Shaping a nanobody against a cytoplasmic protein

The target is a cytoplasmic protein, or possibly one domain of it. The binding site lies near the start of its chain, across two helical stretches and the loop between them.

Target sequence: MHVISRAPFDAATNQFPNQAVALADLYRVIKREMYATPEDMKKRFPSLDRMKYREKWWVIDIGGGHLRVMFFADFERGKIFIKHITSHAEYDRLTEYYRRNKE

Starting nanobody: QVQLQESGGGLVQAGGSLRLSCAASGTIISKAFNGWYRQAPGKEREFVAAITKGGKTHYADSVKGRFTISRDNAKNTVYLQMNSLKPEDTAVYYCAVIAFFASGEVIELYWGQGTQVTVSS

The two are predicted to dock like this:
Amino acid sequence: MHVISRAPFDAATNQFPNQAVALADLYRVIKREMYATPEDMKKRFPSLDRMKYREKWWVIDIGGGHLRVMFFADFERGKIFIKHITSHAEYDRLTEYYRRNKE
Amino acid sequence: QVQLQESGGGLVQAGGSLRLSCAASGTIISKAFNGWYRQAPGKEREFVAAITKGGKTHYADSVKGRFTISRDNAKNTVYLQMNSLKPEDTAVYYCAVIAFFASGEVIELYWGQGTQVTVSS
Repeated sequence: MHVISRAPFDAATNQFPNQAVALADLYRVIKREMYATPEDMKKRFPSLDRMKYREKWWVIDIGGGHLRVMFFADFERGKIFIKHITSHAEYDRLTEYYRRNKE
Repeated sequence: QVQLQESGGGLVQAGGSLRLSCAASGTIISKAFNGWYRQAPGKEREFVAAITKGGKTHYADSVKGRFTISRDNAKNTVYLQMNSLKPEDTAVYYCAVIAFFASGEVIELYWGQGTQVTVSS
């Protein structure tokens, strides 16, 4: 997939240094592989789930569930736009924000 | 090509000290994330210590105050000073380097072969 961009991974490596290897593995895998459908991606990442309040937004868990990676995906064009890489607690807060700001 | 060579492992009694070294070639460690991980028999590889490209350090709770990560940029080498060693520190210790390449927005991950640390009671 074409991943846009590396900057969220660089920032998350500094914020969560104990998850740096999991972040590097995630970035390298998604950049190298192509997923034609969400189901193809879910085979690779079983935790893949839709976000309720944003169309075409997805979330995966990494680092044994310590981090949530939120992204927009265009499977037809093979593009992934990383939106947030957060802790579990910050993910809950962002989910609440998007619930209040859906339209 | 990137190569990482760990050294400094061995057998030590509880309360003793060891210094691990990870000599890197083919990458510049001052521009990279550098970490130490360890794996005990029958367990998953676990985080021990890290130093970011900005020089910020981070430690697993189990080693805080006992272990110190550092690097010597002139020697392109990362160190792990391990003091007050305990039997539960017994593991194979691995050096990890994460290199960030601006061209092509690339992240590469490199592992060393590992060095055994055995702490006897």

Numbering runs sequentially along each chain, without an antibody scheme. Every target residue named here is numbered 31 or below, and every nanobody residue 33 or above.

At the outset, the nanobody's third binding loop, CDR3, lies across both helices, reaching target Arg6 and Asp10 on one and Ala24 and Tyr27 on the other. CDR1 and CDR2 meet the loop around Pro17, while framework residues cover Asn18 and Val21.

All structures and all verdicts on binding come from computation, not measurement. Each round mutates the best design so far, called the reference, and is compared with it.

Round 1 makes F33N in CDR1, which is predicted to weaken binding. Phe33 rests against target Thr13, Pro17 and Ala20, whereas the asparagine cannot be placed with confidence. A small polar amide is probably a poor substitute for a ring on this mostly nonpolar patch.

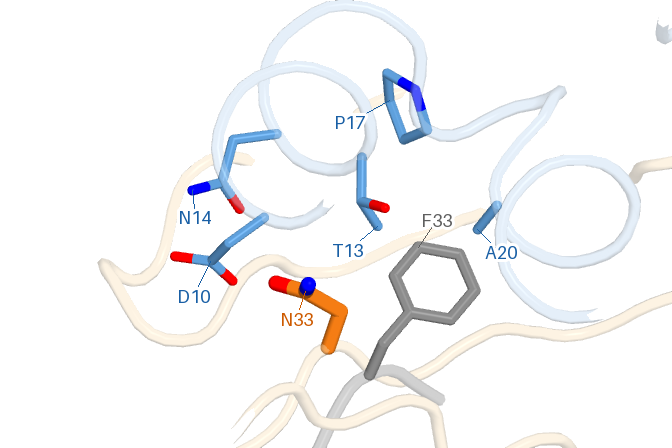
F33N near target Thr13, Pro17 and Ala20, with the old side chain in gray, the new one in orange and target residues in blue. Only one of the repeated predictions is pictured each time, with dashes for its possible hydrogen bonds; some don't hold up in repeat predictions, and the text doesn't count them.

Round 2 tries F33W, which is predicted to improve binding. Tryptophan keeps Pro17 and Ala20, trades Thr13 for Val21 and forms a hydrogen bond to the Pro17 backbone. Its indole offers both a broad face and an NH donor, a likely reason for the gain. Elsewhere, Thr52 meets target Asn14 and Leu109 leaves Arg28. This design becomes the reference.

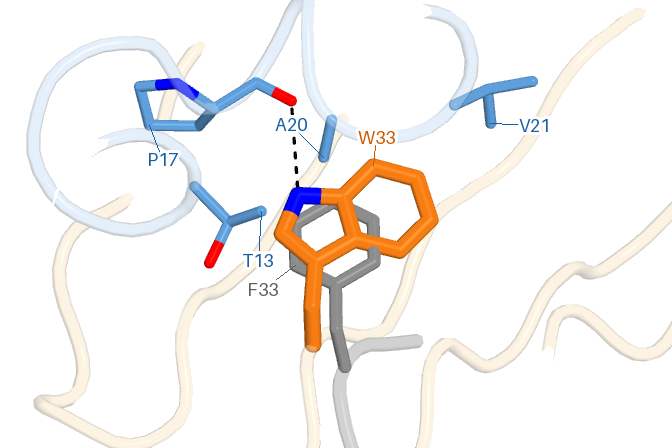
F33W with target Thr13, Pro17, Ala20 and Val21.

Round 3 pairs F100I with F101L in CDR3 and underperforms in silico. Phe100 lies against target Arg6, Asp10 and Thr13, but isoleucine only grazes the first two. Leu101 loses the backbone hydrogen bond that Phe101 makes to Arg6, and nearby bonds rearrange. This round alone cannot apportion the blame.

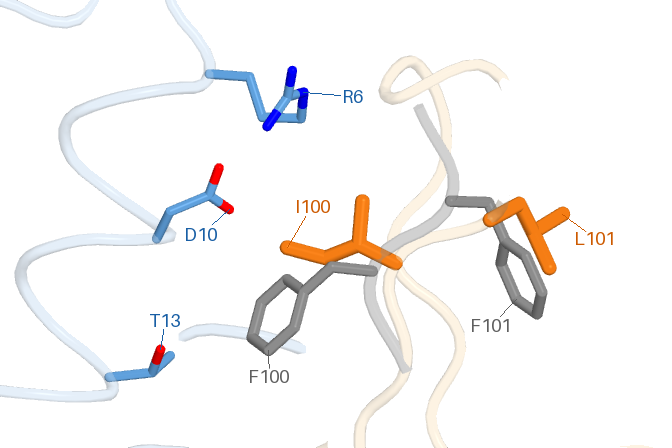
F100I and F101L with target Arg6, Asp10 and Thr13.

With W33V in round 4, predicted affinity is lower. Valine touches only target Thr13, giving up Pro17, Ala20, Val21 and the hydrogen bond. Being hydrophobic is apparently not enough here without the reach of an aromatic ring, and Trp33 stays.

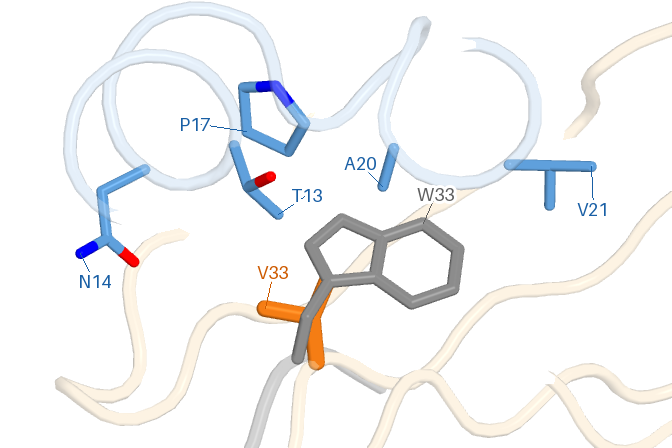
W33V with target Thr13, Pro17, Ala20 and Val21.

Round 5 brings I107M to CDR3 and leaves predicted binding about the same. Ile107 sits among target Arg6, Phe9, Ala24 and Tyr27, and methionine exchanges Arg6 for Leu23 while keeping the rest. A flexible nonpolar chain seems to fill this space comparably well. The reference keeps isoleucine.

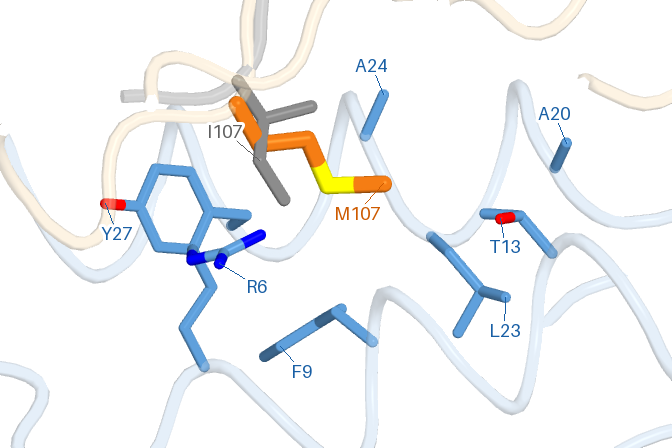
I107M with target Arg6, Phe9, Leu23, Ala24 and Tyr27.

Next door, V106T in round 6 outperforms the reference in silico. Both residues bond to target Arg6 through their backbone, and Glu105 loses hydrogen bonds to Arg6 and Lys31. Threonine is similar to valine in shape but more polar, though the contacts do not explain the gain. Thr106 is carried forward alongside Trp33.

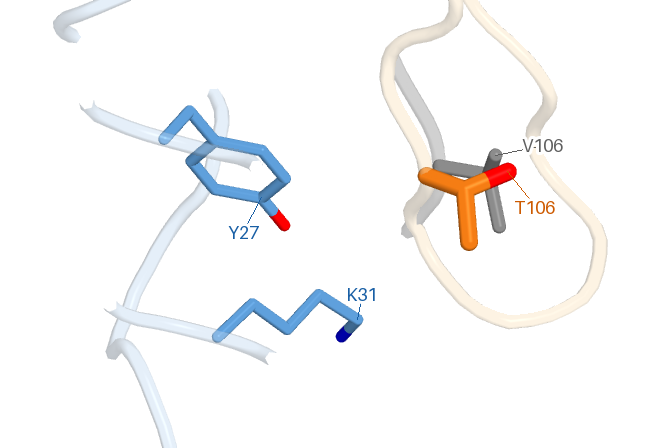
V106T with target Tyr27 and Lys31.

Round 7 tests S103E in CDR3, and predicted affinity is essentially unchanged. Neither serine nor glutamate makes lasting contact with the target, so the added charge probably faces solvent. The mutation is not kept.

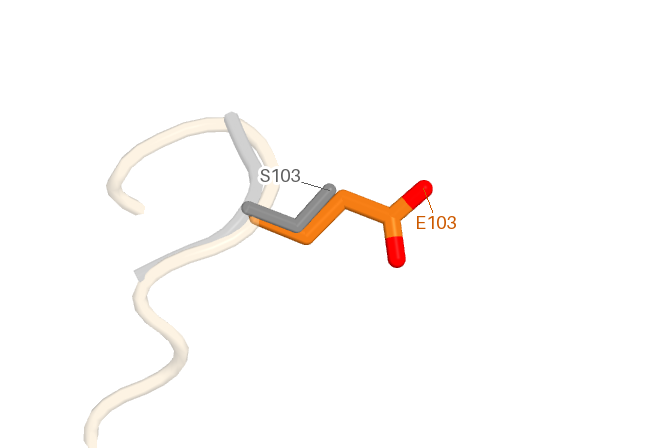
S103E, with no target residue near enough to be drawn.

Round 8 makes E105I, which is predicted to impair binding severely. Glu105, in CDR3, bonds to target Tyr27 through its backbone. Isoleucine keeps that bond, adds one to Lys31 and leans on Arg6, so the contacts do not account for the loss. One possibility is that glutamate's negative charge suits a surface bearing Arg6 and Lys31, even without a salt bridge.

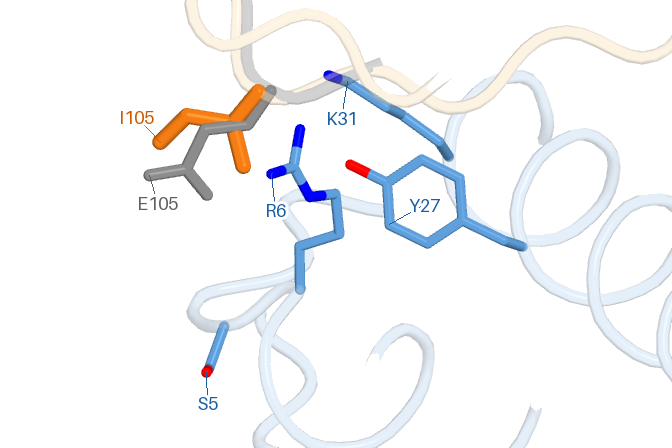
E105I with target Ser5, Arg6, Tyr27 and Lys31.

In round 9, H58S in CDR2 performs on a par with the reference in silico. Histidine covers target Pro17 and Asn18, while the shorter serine reaches only Pro17. New contacts elsewhere, including a hydrogen bond from Lys56 to the target's Gln15 backbone, may compensate. His58 remains.

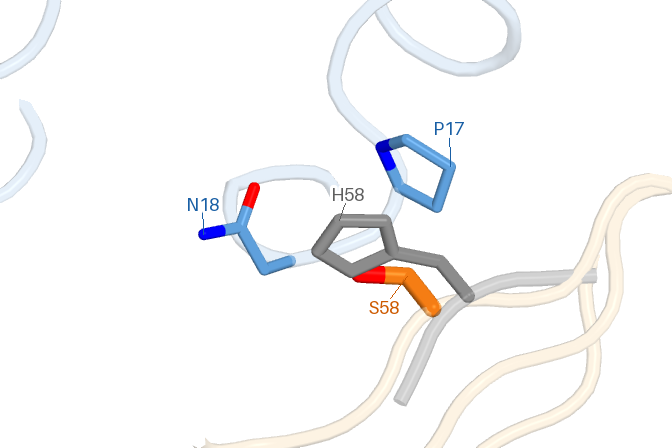
H58S with target Pro17 and Asn18.

Round 10 tries F100W, and predicted affinity is much lower. Tryptophan still meets target Arg6 and Asp10, even forming a hydrogen bond to the latter, but it loses Thr13, and Thr106 loses its backbone bond to Arg6. The larger ring may push CDR3 out of position at a cost the new bond cannot repay.

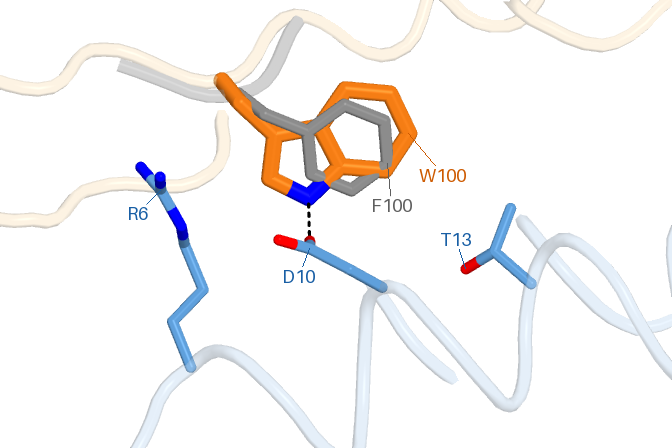
F100W with target Arg6, Asp10 and Thr13.

T52I, in round 11, makes little difference to predicted binding. This CDR2 threonine touches target Asn14 and Pro17 and forms a hydrogen bond to Asn14. Isoleucine touches both without the bond, suggesting that extra nonpolar surface can stand in for the hydroxyl. Thr52 is retained.

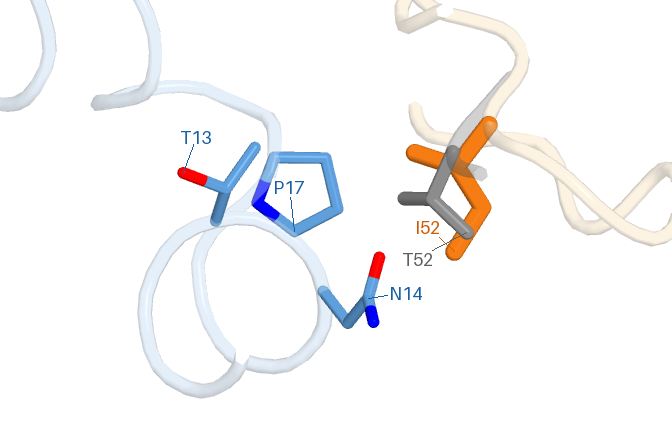
T52I with target Thr13, Asn14 and Pro17.

Round 12 makes F101L alone, and predicted affinity holds level. The backbone bond to target Arg6 survives, as it needs no particular side chain, although Glu108 loses its salt bridge to Arg28. Phe101 stays. The result points to F100I as the likelier cause of the loss in round 3, with the caveat that the reference has since gained Thr106.

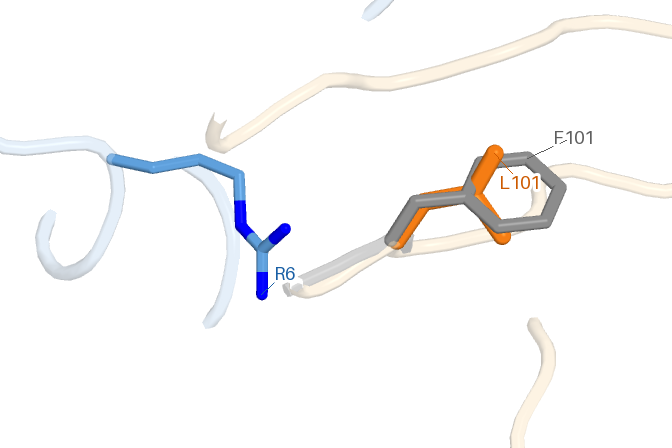
F101L with target Arg6.

At the same position, F101D in round 13 is predicted to weaken binding. Aspartate might seem a natural partner for target Arg6, yet it makes no stable contact, and the backbone bond disappears. Phe100 also shifts from Asp10 and Thr13 toward Phe9. A nonpolar residue at 101 may help hold the loop in shape.

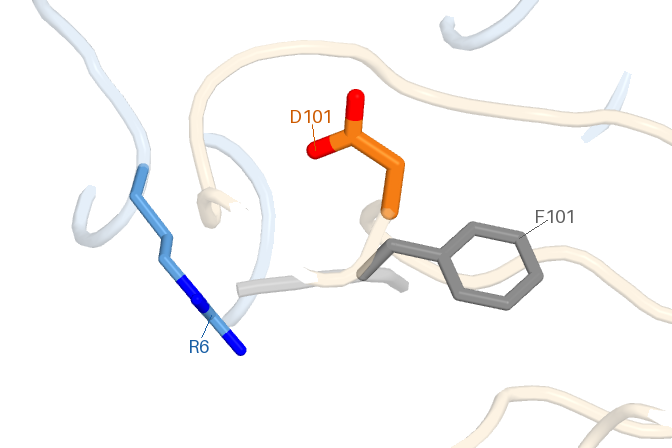
F101D with target Arg6.

Round 14 introduces A50Y in CDR2 and underperforms by a wide margin in silico. Both residues touch target Pro17, but with tyrosine present, Trp33 loses its Pro17 hydrogen bond and its Val21 contact, and Thr52 loses its bond to Asn14. Alanine probably works by leaving its neighbors room.

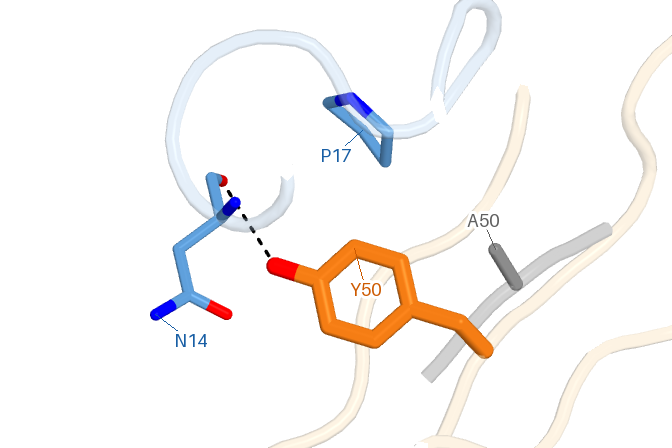
A50Y with target Asn14 and Pro17.

Round 15 combines F100V and F101Y, which together are predicted to impair binding greatly. Tyr101 preserves the backbone bond to target Arg6, but Val100 reaches only Arg6, leaving Asp10 and Thr13, and Thr52 parts from Asn14. Losing the ring at 100 is a plausible cause, though tyrosine's share is not separated out.

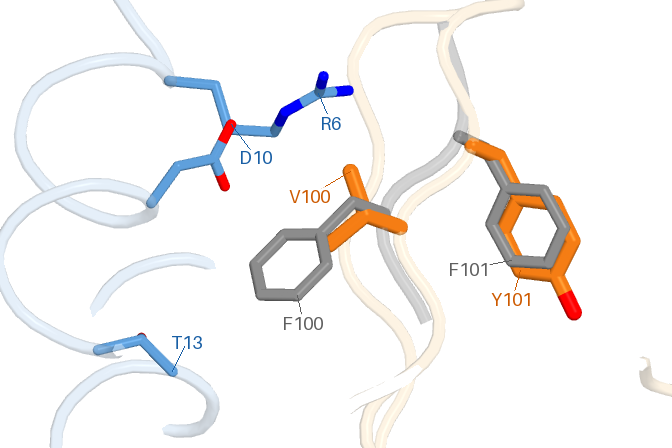
F100V and F101Y with target Arg6, Asp10 and Thr13.

With G104L in round 16, predicted affinity is lower. The backbone of this CDR3 glycine forms a hydrogen bond to target Lys31, which leucine merely brushes. Glycine can adopt backbone angles that other residues resist, and this part of the loop may need them.

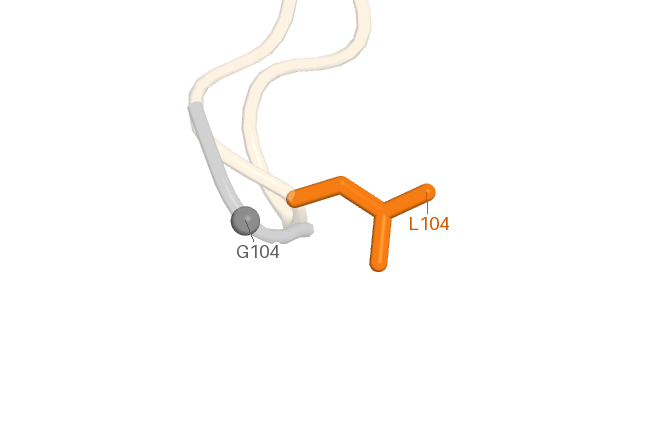
G104L, with no target residue close enough to appear.

Round 17 tests I107P, which underperforms in silico. Proline keeps target Phe9, Ala24 and Tyr27 but loses Arg6. Phe101 also loses its bond to Arg6, and Phe100 slides off Asp10 and Thr13. Proline's rigid ring and missing backbone NH probably distort the loop.

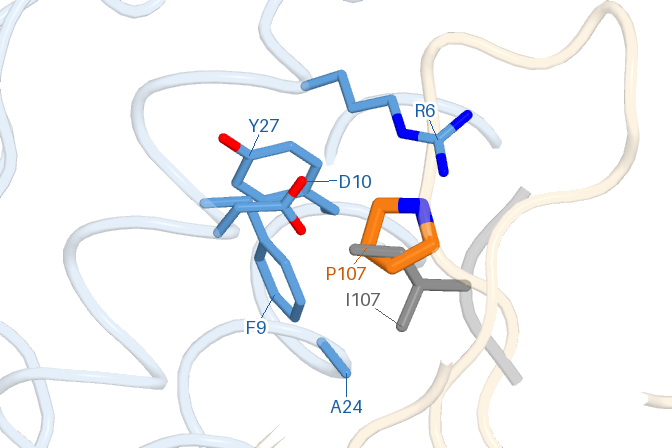
I107P with target Arg6, Phe9, Ala24 and Tyr27.

In round 18, I107Y is predicted to weaken binding sharply. Tyrosine gains hydrogen bonds to the side chain and backbone of target Asp10 but gives up Ala24, while Phe100 loses Asp10 and Thr13. The new ring appears to compete for Phe100's space, which isoleucine and methionine leave free.

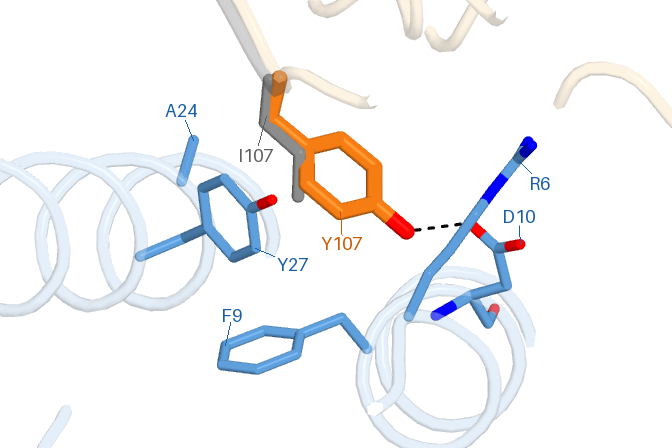
I107Y with target Arg6, Phe9, Asp10, Ala24 and Tyr27.

Round 19 pairs K53R with G54Y in CDR2 and is predicted to strengthen binding. Arg53 keeps lysine's salt bridge to target Asp10 and also lies against that residue, though it remains near the like charge of Arg6. Where Gly54 hardly reaches Asn14, Tyr54 covers both Asn14 and Asp10 and forms a hydrogen bond to Asp10. Lys56 gains a bond to the Asn14 backbone. Fuller coverage of this helix probably explains the gain, but neither mutation can be credited alone. Both are kept.

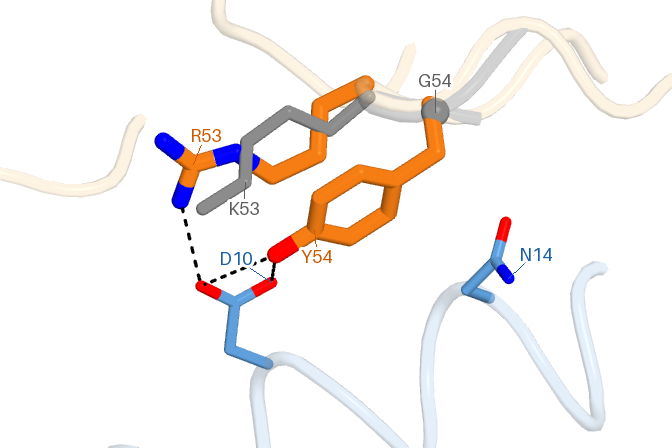
K53R and G54Y with target Asp10 and Asn14.

The best design overall carries F33W, K53R, G54Y and V106T. Its predicted affinity is far higher than that of the starting nanobody, and its interface is modelled with confidence.

Final nanobody: QVQLQESGGGLVQAGGSLRLSCAASGTIISKAWNGWYRQAPGKEREFVAAITRYGKTHYADSVKGRFTISRDNAKNTVYLQMNSLKPEDTAVYYCAVIAFFASGETIELYWGQGTQVTVSS

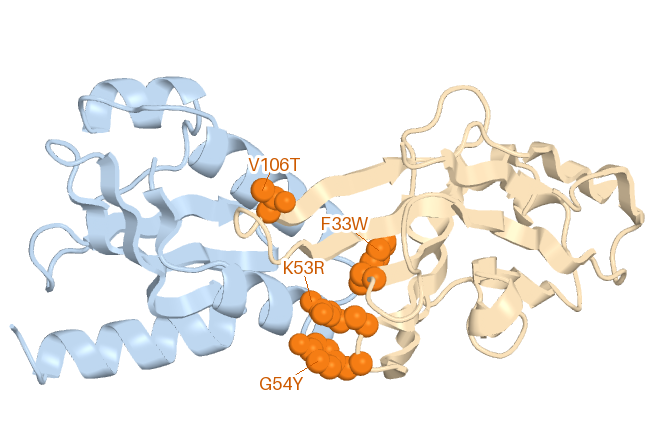
The whole final complex, with the target in pale blue, the nanobody in pale orange and the side chains that differ from the start as orange spheres.

Against this target, the predictions favor a large aromatic at nanobody position 33, best of all tryptophan, which covers target Ala20 and Val21 and bonds to the Pro17 backbone. A small residue at 50 appears to give it room. On the helix bearing target Asp10 and Asn14, they favor Arg53 and Tyr54 as a pair. In CDR3, they favor phenylalanine at 100, a nonpolar residue at 101, glycine at 104, glutamate at 105, threonine at 106 and isoleucine or methionine at 107, with the loop's backbone bonding to target Arg6, Tyr27 and Lys31. Positions 52, 58 and 103 tolerate the substitutions tried.

The predictions disfavor shrinking residue 33, resizing Phe100, adding bulk at 50 or 104, and placing aspartate at 101, isoleucine at 105, or proline or tyrosine at 107. Several of these mutations add a hydrogen bond and still lower predicted affinity, so any new contact is best weighed against what the residue and its neighbors give up.